# Mutations in a minibinder against a bacterial nucleotidyltransferase-domain protein

The starting design is a 77-residue minibinder that sits against a largely helical surface of a bacterial polymerase beta nucleotidyltransferase domain-containing protein.

Target sequence: MDPQKTYRDYWRCRIIEQQAQQQQSIQQARRELQRIVDLLVREFGVERIIVFGSLVRGGFTPESDIDLAVAGLPVDAYFTAMAAVNHITERWVDLKPLEDLHPHFRQRVFETGEEIYARDLCE

Starting design: SMLSKEEVIRIGKEELREEGVPERLVKRFVEEVKDLSDDEIEEANEIYKNGKMMRPGQPNSLAMGVFDVLYKKKKKQ

Binder helices 2 and 4 meet around target F79, which touches binder R28, F29, F67 and L70. On one side, binder L25 rests on a hydrophobic patch and binder R24 forms a salt bridge with target D100. On the other, binder Y71 lies along the target helix, and a loop carrying binder R55 reaches target N86, E90 and R91. All structures and binding changes described here are computational predictions, not experimental observations.

Design 1. The L70A variant is predicted to lose binding strength against the starting design. Binder L70 lies against target F79, and with alanine the complex cannot be placed reliably. The shorter side chain probably leaves part of that ring uncovered.

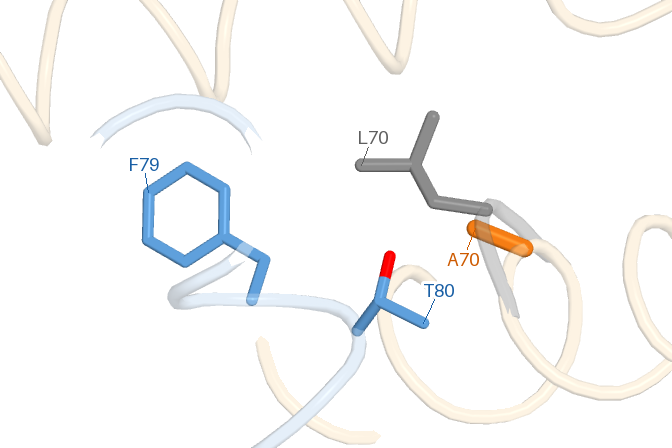
L70A beside target F79 and T80, with the old side chain in gray, the new one in orange and target residues in blue. Only one of the repeated predictions is pictured each time, with dashes for its possible hydrogen bonds; the text counts only contacts that most of the models share.

Design 2. For R24I, the predicted binding outlook is neutral. Isoleucine gives up the salt bridge but touches target V75 and D100, while binder P22 gains target P97. The added nonpolar contact may offset the lost charge pair, and the starting design remains the current lead.

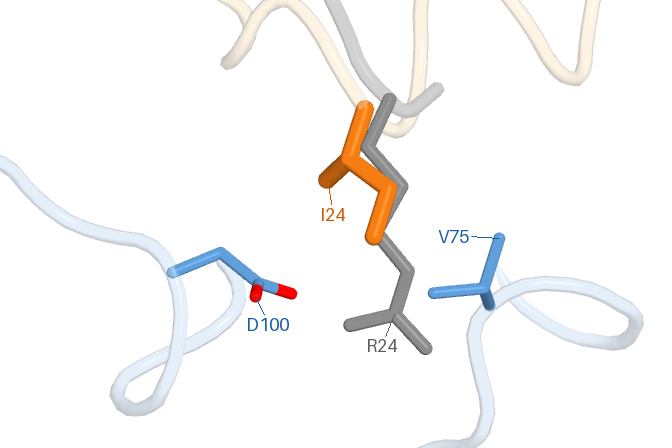
R24I beside target V75 and D100.

Design 3. E32Q+F67I is expected to strengthen the complex, and it becomes the current lead. Binder E32 only grazes target F79, whereas Q32 hydrogen-bonds to the backbone of target D76. Binder I67 keeps the phenylalanine's contacts with target F79, M82 and A83. Binder R28 trades its packing for a salt bridge with target D76, and target F79 gains binder L16 while losing binder L70. Removing a negative charge near an aspartate may help, but neither mutation is tested alone.

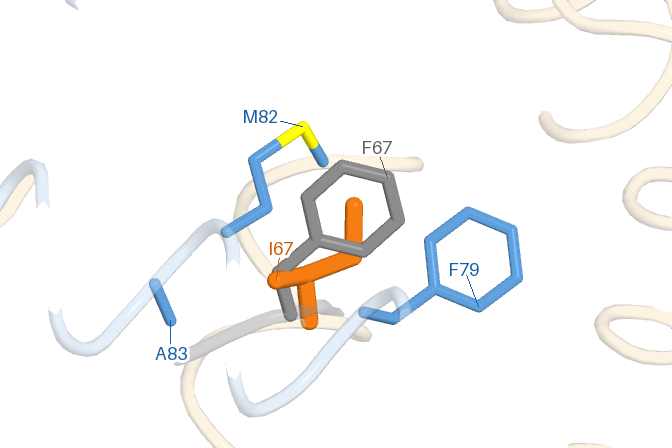
F67I beside target F79, M82 and A83.

Design 4. With R55K present, the binder's hold is predicted to tighten, and the mutation joins the current lead. Both side chains lie against target N86, R91 and W92, but lysine adds hydrogen bonds to the backbones and side chains of target N86 and T89. Its compact ammonium group probably fits among the oxygens at this helix end better than arginine's broad guanidinium.

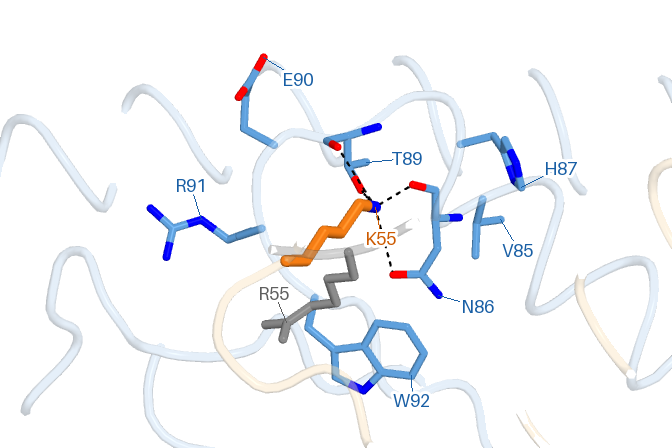
R55K near target N86, T89, R91 and W92, with the old binder laid onto the new pose.

Design 5. Variant L25Q+I67K shows a large loss in computed affinity. In the current lead, binder L25 covers target V75, Y78 and P97, and binder I67 covers target F79 and M82. The variant has no dependable binding arrangement. Burying polar or charged groups on these hydrophobic patches is probably costly, though each mutation's share is unknown.

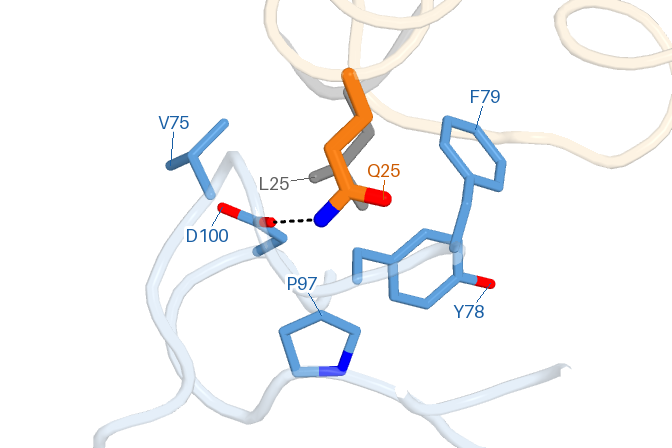
L25Q near target V75, Y78, F79 and P97.

Design 6. For Y71R, the predicted binding verdict is strongly unfavorable. Binder Y71 lies across target A83, A84 and H87; arginine keeps the alanines and reaches target T80, but leaves the histidine. A flat aromatic ring seems to suit this shallow surface better than a flexible, charged chain.

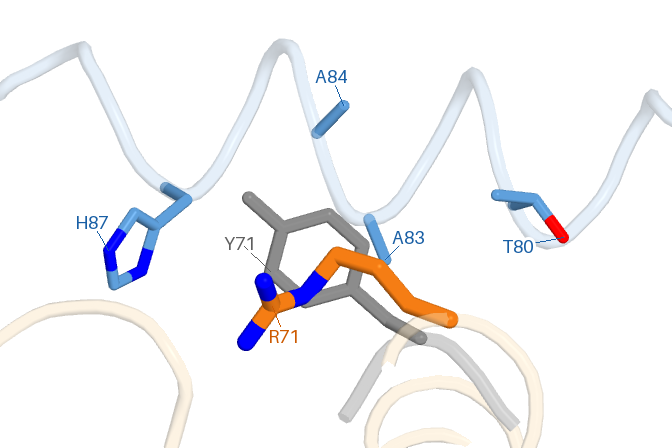
Y71R beside target T80, A83, A84 and H87.

Design 7. The modelled interaction of the R24N variant keeps about the strength of the current lead. Asparagine replaces the salt bridge to target D100 with a hydrogen bond and gives up target V75. A positive charge again appears dispensable here, but the mutation is not carried forward.

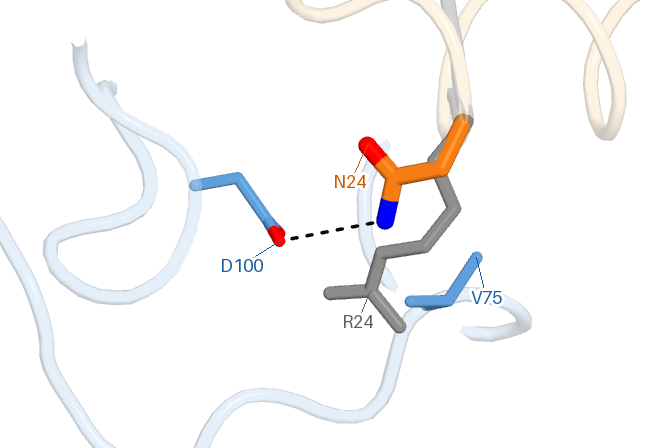
R24N beside target V75 and D100.

Design 8. The predicted binding outlook for P22A+Y71N is negative. Binder A22 touches target D100 as proline does, while binder N71 keeps target A83 but loses A84 and H87. The reduced coverage of the target helix is the likelier cause, although P22A may contribute.

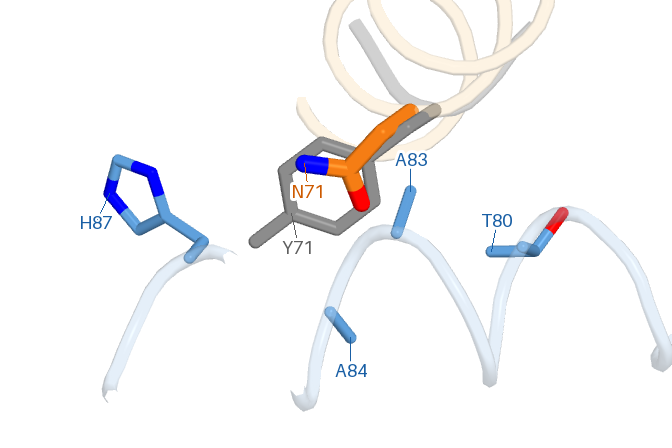
Y71N beside target T80, A83, A84 and H87.

Design 9. M53N is expected to leave the strength of the complex about unchanged. Neither residue at this loop position contacts the target consistently. Binder R28 loses its packing on target D76 and binder Q32 its hydrogen bond there, without evident cost. The current lead stands.

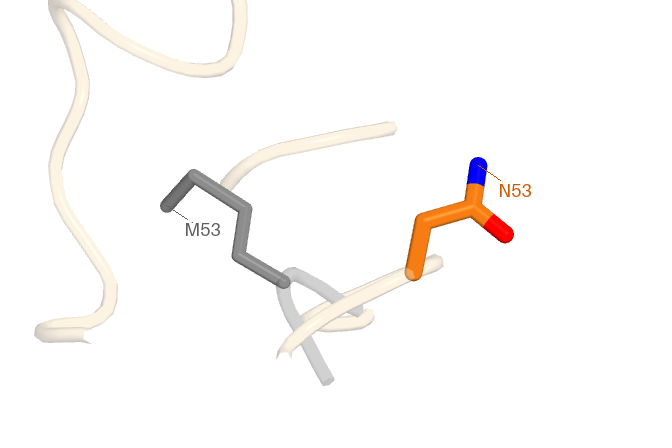
M53N, with no target residue close enough to be drawn.

Design 10. With K55S+Y71K present, the binder's hold is predicted to loosen greatly. No reliable bound arrangement emerges. Serine is probably too short to reproduce the hydrogen bonds to target N86 and T89, and Y71K removes the ring covering target A83, A84 and H87. The two effects cannot be separated.

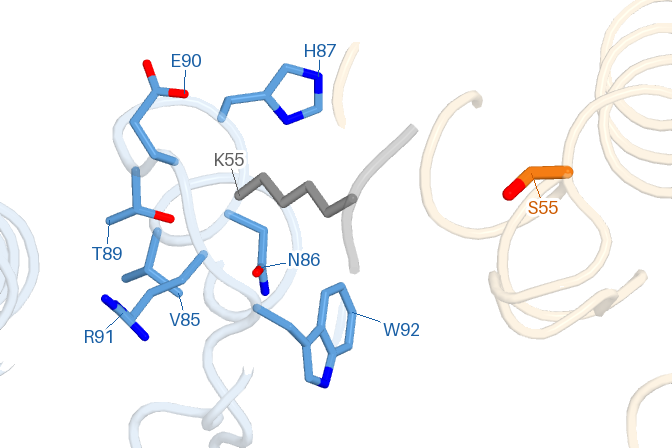
K55S near target N86, T89, R91 and W92, with the variant laid onto the earlier design's pose.

Design 11. Variant M64F shows essentially no change in computed affinity and is not kept. Phenylalanine retains methionine's contact with target W92 and adds target M82, which binder I67 in turn releases. Hydrophobic contact appears to be redistributed rather than increased.

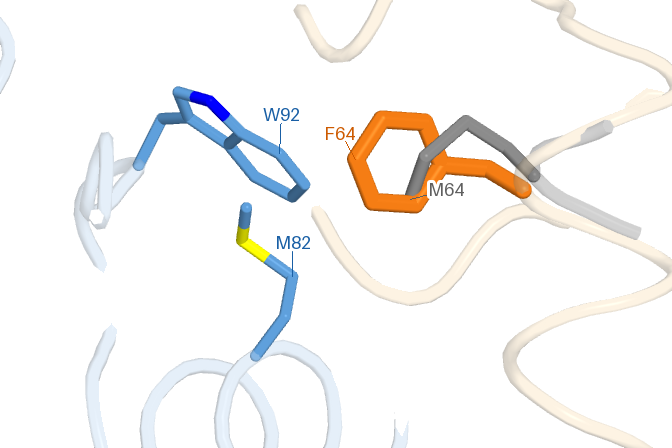
M64F beside target M82 and W92.

Design 12. For P59L+K74R, the predicted binding verdict is neutral. Binder L59 loses proline's contact with target W92. Binder R74 keeps target T80, reaches target F44 and hydrogen-bonds to the backbone of target E43. The changes may cancel, or both may matter little, and neither is retained.

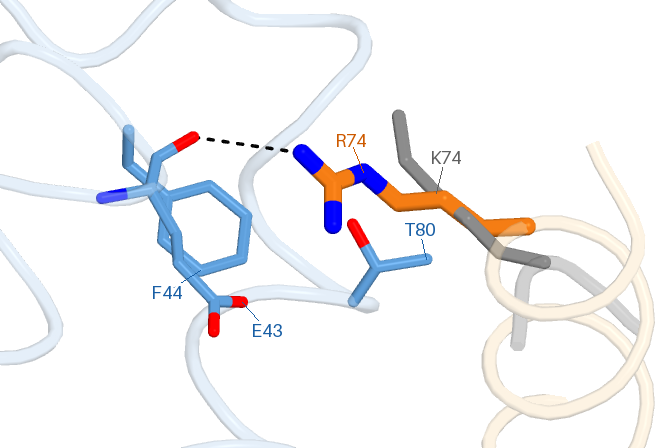
K74R beside target E43, F44 and T80.

Design 13. The modelled interaction of the R24M variant loses strength against the current lead. Methionine forms no salt bridge and only brushes target V75 and D100, while binder I67 loses target M82. Unlike isoleucine or asparagine, it seems to offer nothing in place of arginine's contacts.

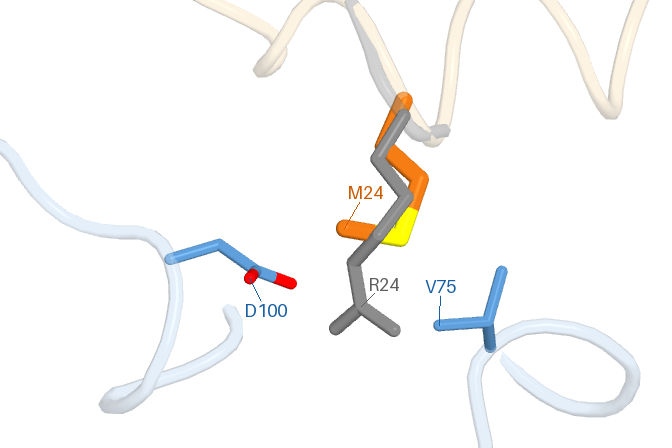
R24M beside target V75 and D100.

Design 14. For S4T, the expected binding outlook is neutral, so the current lead stands. Neither serine nor threonine engages the target from this loop. Binder I67 loses target M82 here too, suggesting that this loss alone costs little.

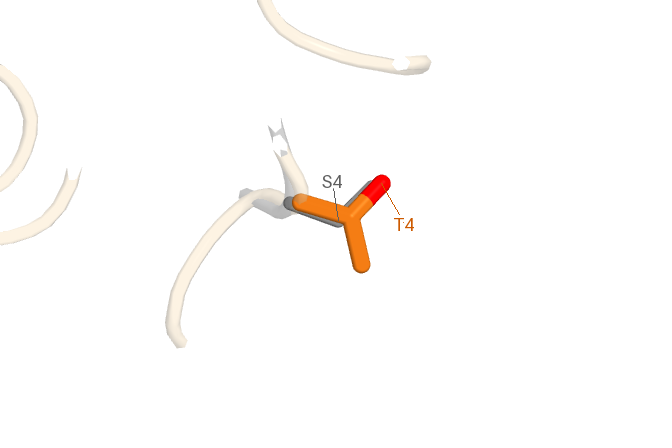
S4T, with no target residue near enough to appear.

Design 15. I67L is expected to weaken the complex. Leucine touches target F79 and M82 just as isoleucine does. Elsewhere, binder L25 gains target F79 and binder Q32 loses its hydrogen bond to target D76. Different branching may shift the neighboring helix, but the contacts do not clearly explain the result, since M53N loses the same bond without penalty.

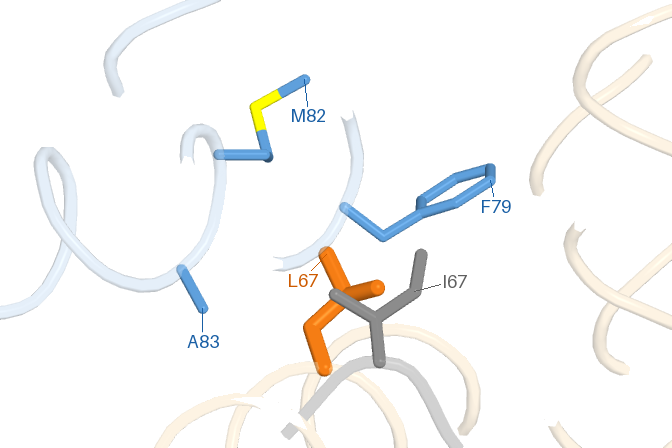
I67L beside target F79, M82 and A83.

Design 16. With R24W present, the binder's hold is predicted to loosen sharply. Arginine engages target V75 and D100, whereas the tryptophan variant cannot be positioned with confidence. Because some uncharged residues are tolerated here, the bulky indole is a likelier cause than the lost charge.

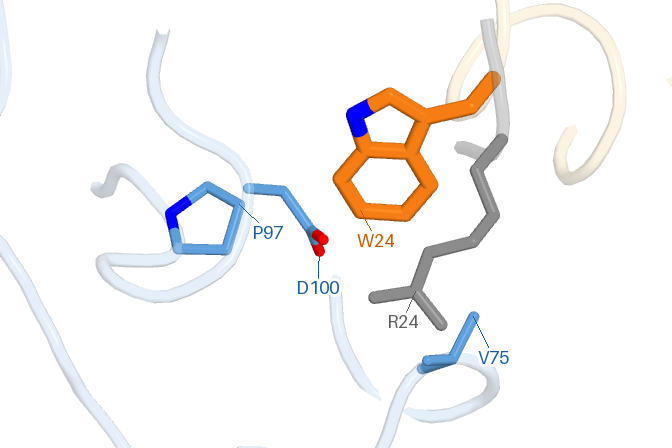
R24W beside target V75, P97 and D100.

Design 17. Variant Q32F+Q58M shows a loss in computed affinity. Binder F32 exchanges the backbone hydrogen bond at target D76 for contact with target F79, while binder M58 touches target W92 as glutamine does. An amide may suit position 32 better than a large ring, but the paired mutations leave this open.

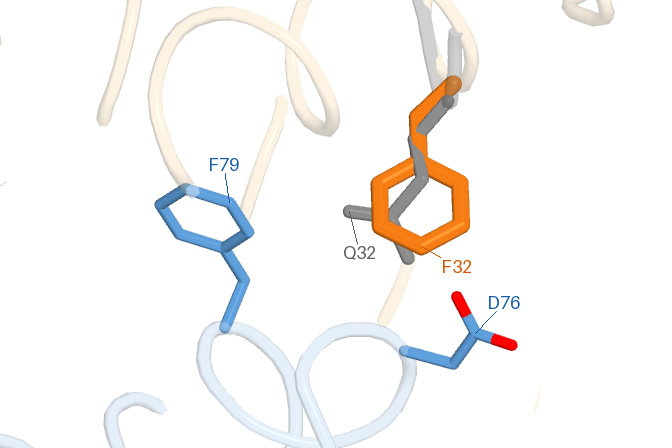
Q32F beside target D76 and F79.

Design 18. For D68Q, the predicted binding verdict is favorable, and the mutation enters the current lead. Binder D68 only skims target H87, and Q68 has no lasting target contact, although binder M54 gains contact with target N86. The direct contacts do not explain the gain; removing a charge beside the interface may lower the cost of shedding water.

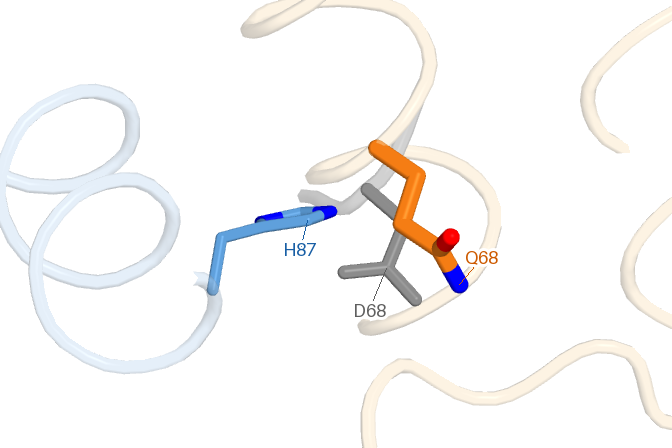
D68Q beside target H87.

Design 19. The modelled interaction of the V21F+L70I variant loses strength against the current lead. Binder V21 has no regular target partner, whereas F21 reaches target Y78, F79 and M82. Meanwhile, target F79 loses binder L16 and its faint contact with binder position 70. The new ring may crowd an already filled site, though L70I could also be responsible.

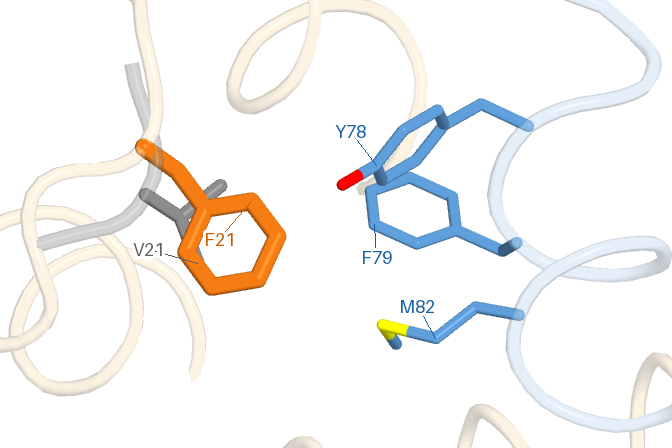
V21F beside target Y78, F79 and M82.

The best design overall is design 18, which carries E32Q+R55K+F67I+D68Q. It is predicted to bind far better than the starting design, with a confidently modelled interface.

Final design: SMLSKEEVIRIGKEELREEGVPERLVKRFVEQVKDLSDDEIEEANEIYKNGKMMKPGQPNSLAMGVIQVLYKKKKKQ

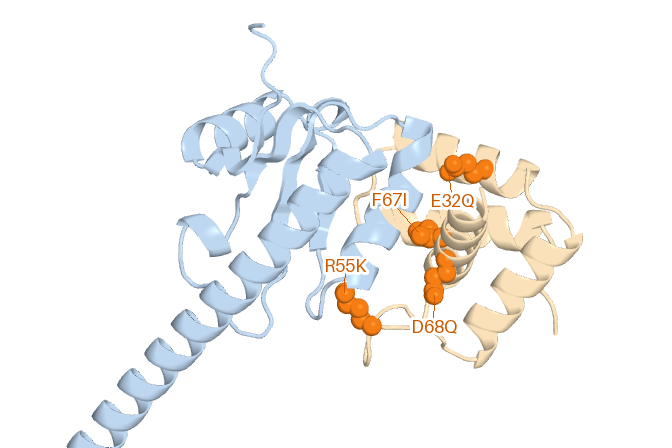
The final complex, with the target in pale blue, the binder in pale orange and side chains that differ from the start as orange spheres.

Against this target, the predictions favor a closely fitted hydrophobic center. Binder L16, F29 and I67 surround target F79, binder L25 covers target V75, Y78 and P97, and binder M64 meets target M82 and W92. Shape appears to matter, since isoleucine is preferred to leucine at binder position 67. Over target A83, A84 and H87, the aromatic binder Y71 is favored, and every design replacing it fares worse.

Around that center, the predictions favor lysine at binder position 55, donating hydrogen bonds to target N86, T89 and R91. They prefer glutamine to an acid at binder position 68 and, together with F67I, at position 32 near target D76. Binder position 24 accepts arginine, asparagine or isoleucine, which all stay in contact with target D100. The changes to avoid in the binder are methionine or tryptophan at 24, alanine at 70 and, on the evidence of paired mutations only, polar residues at 25 and 67 or added rings at 21 and 32.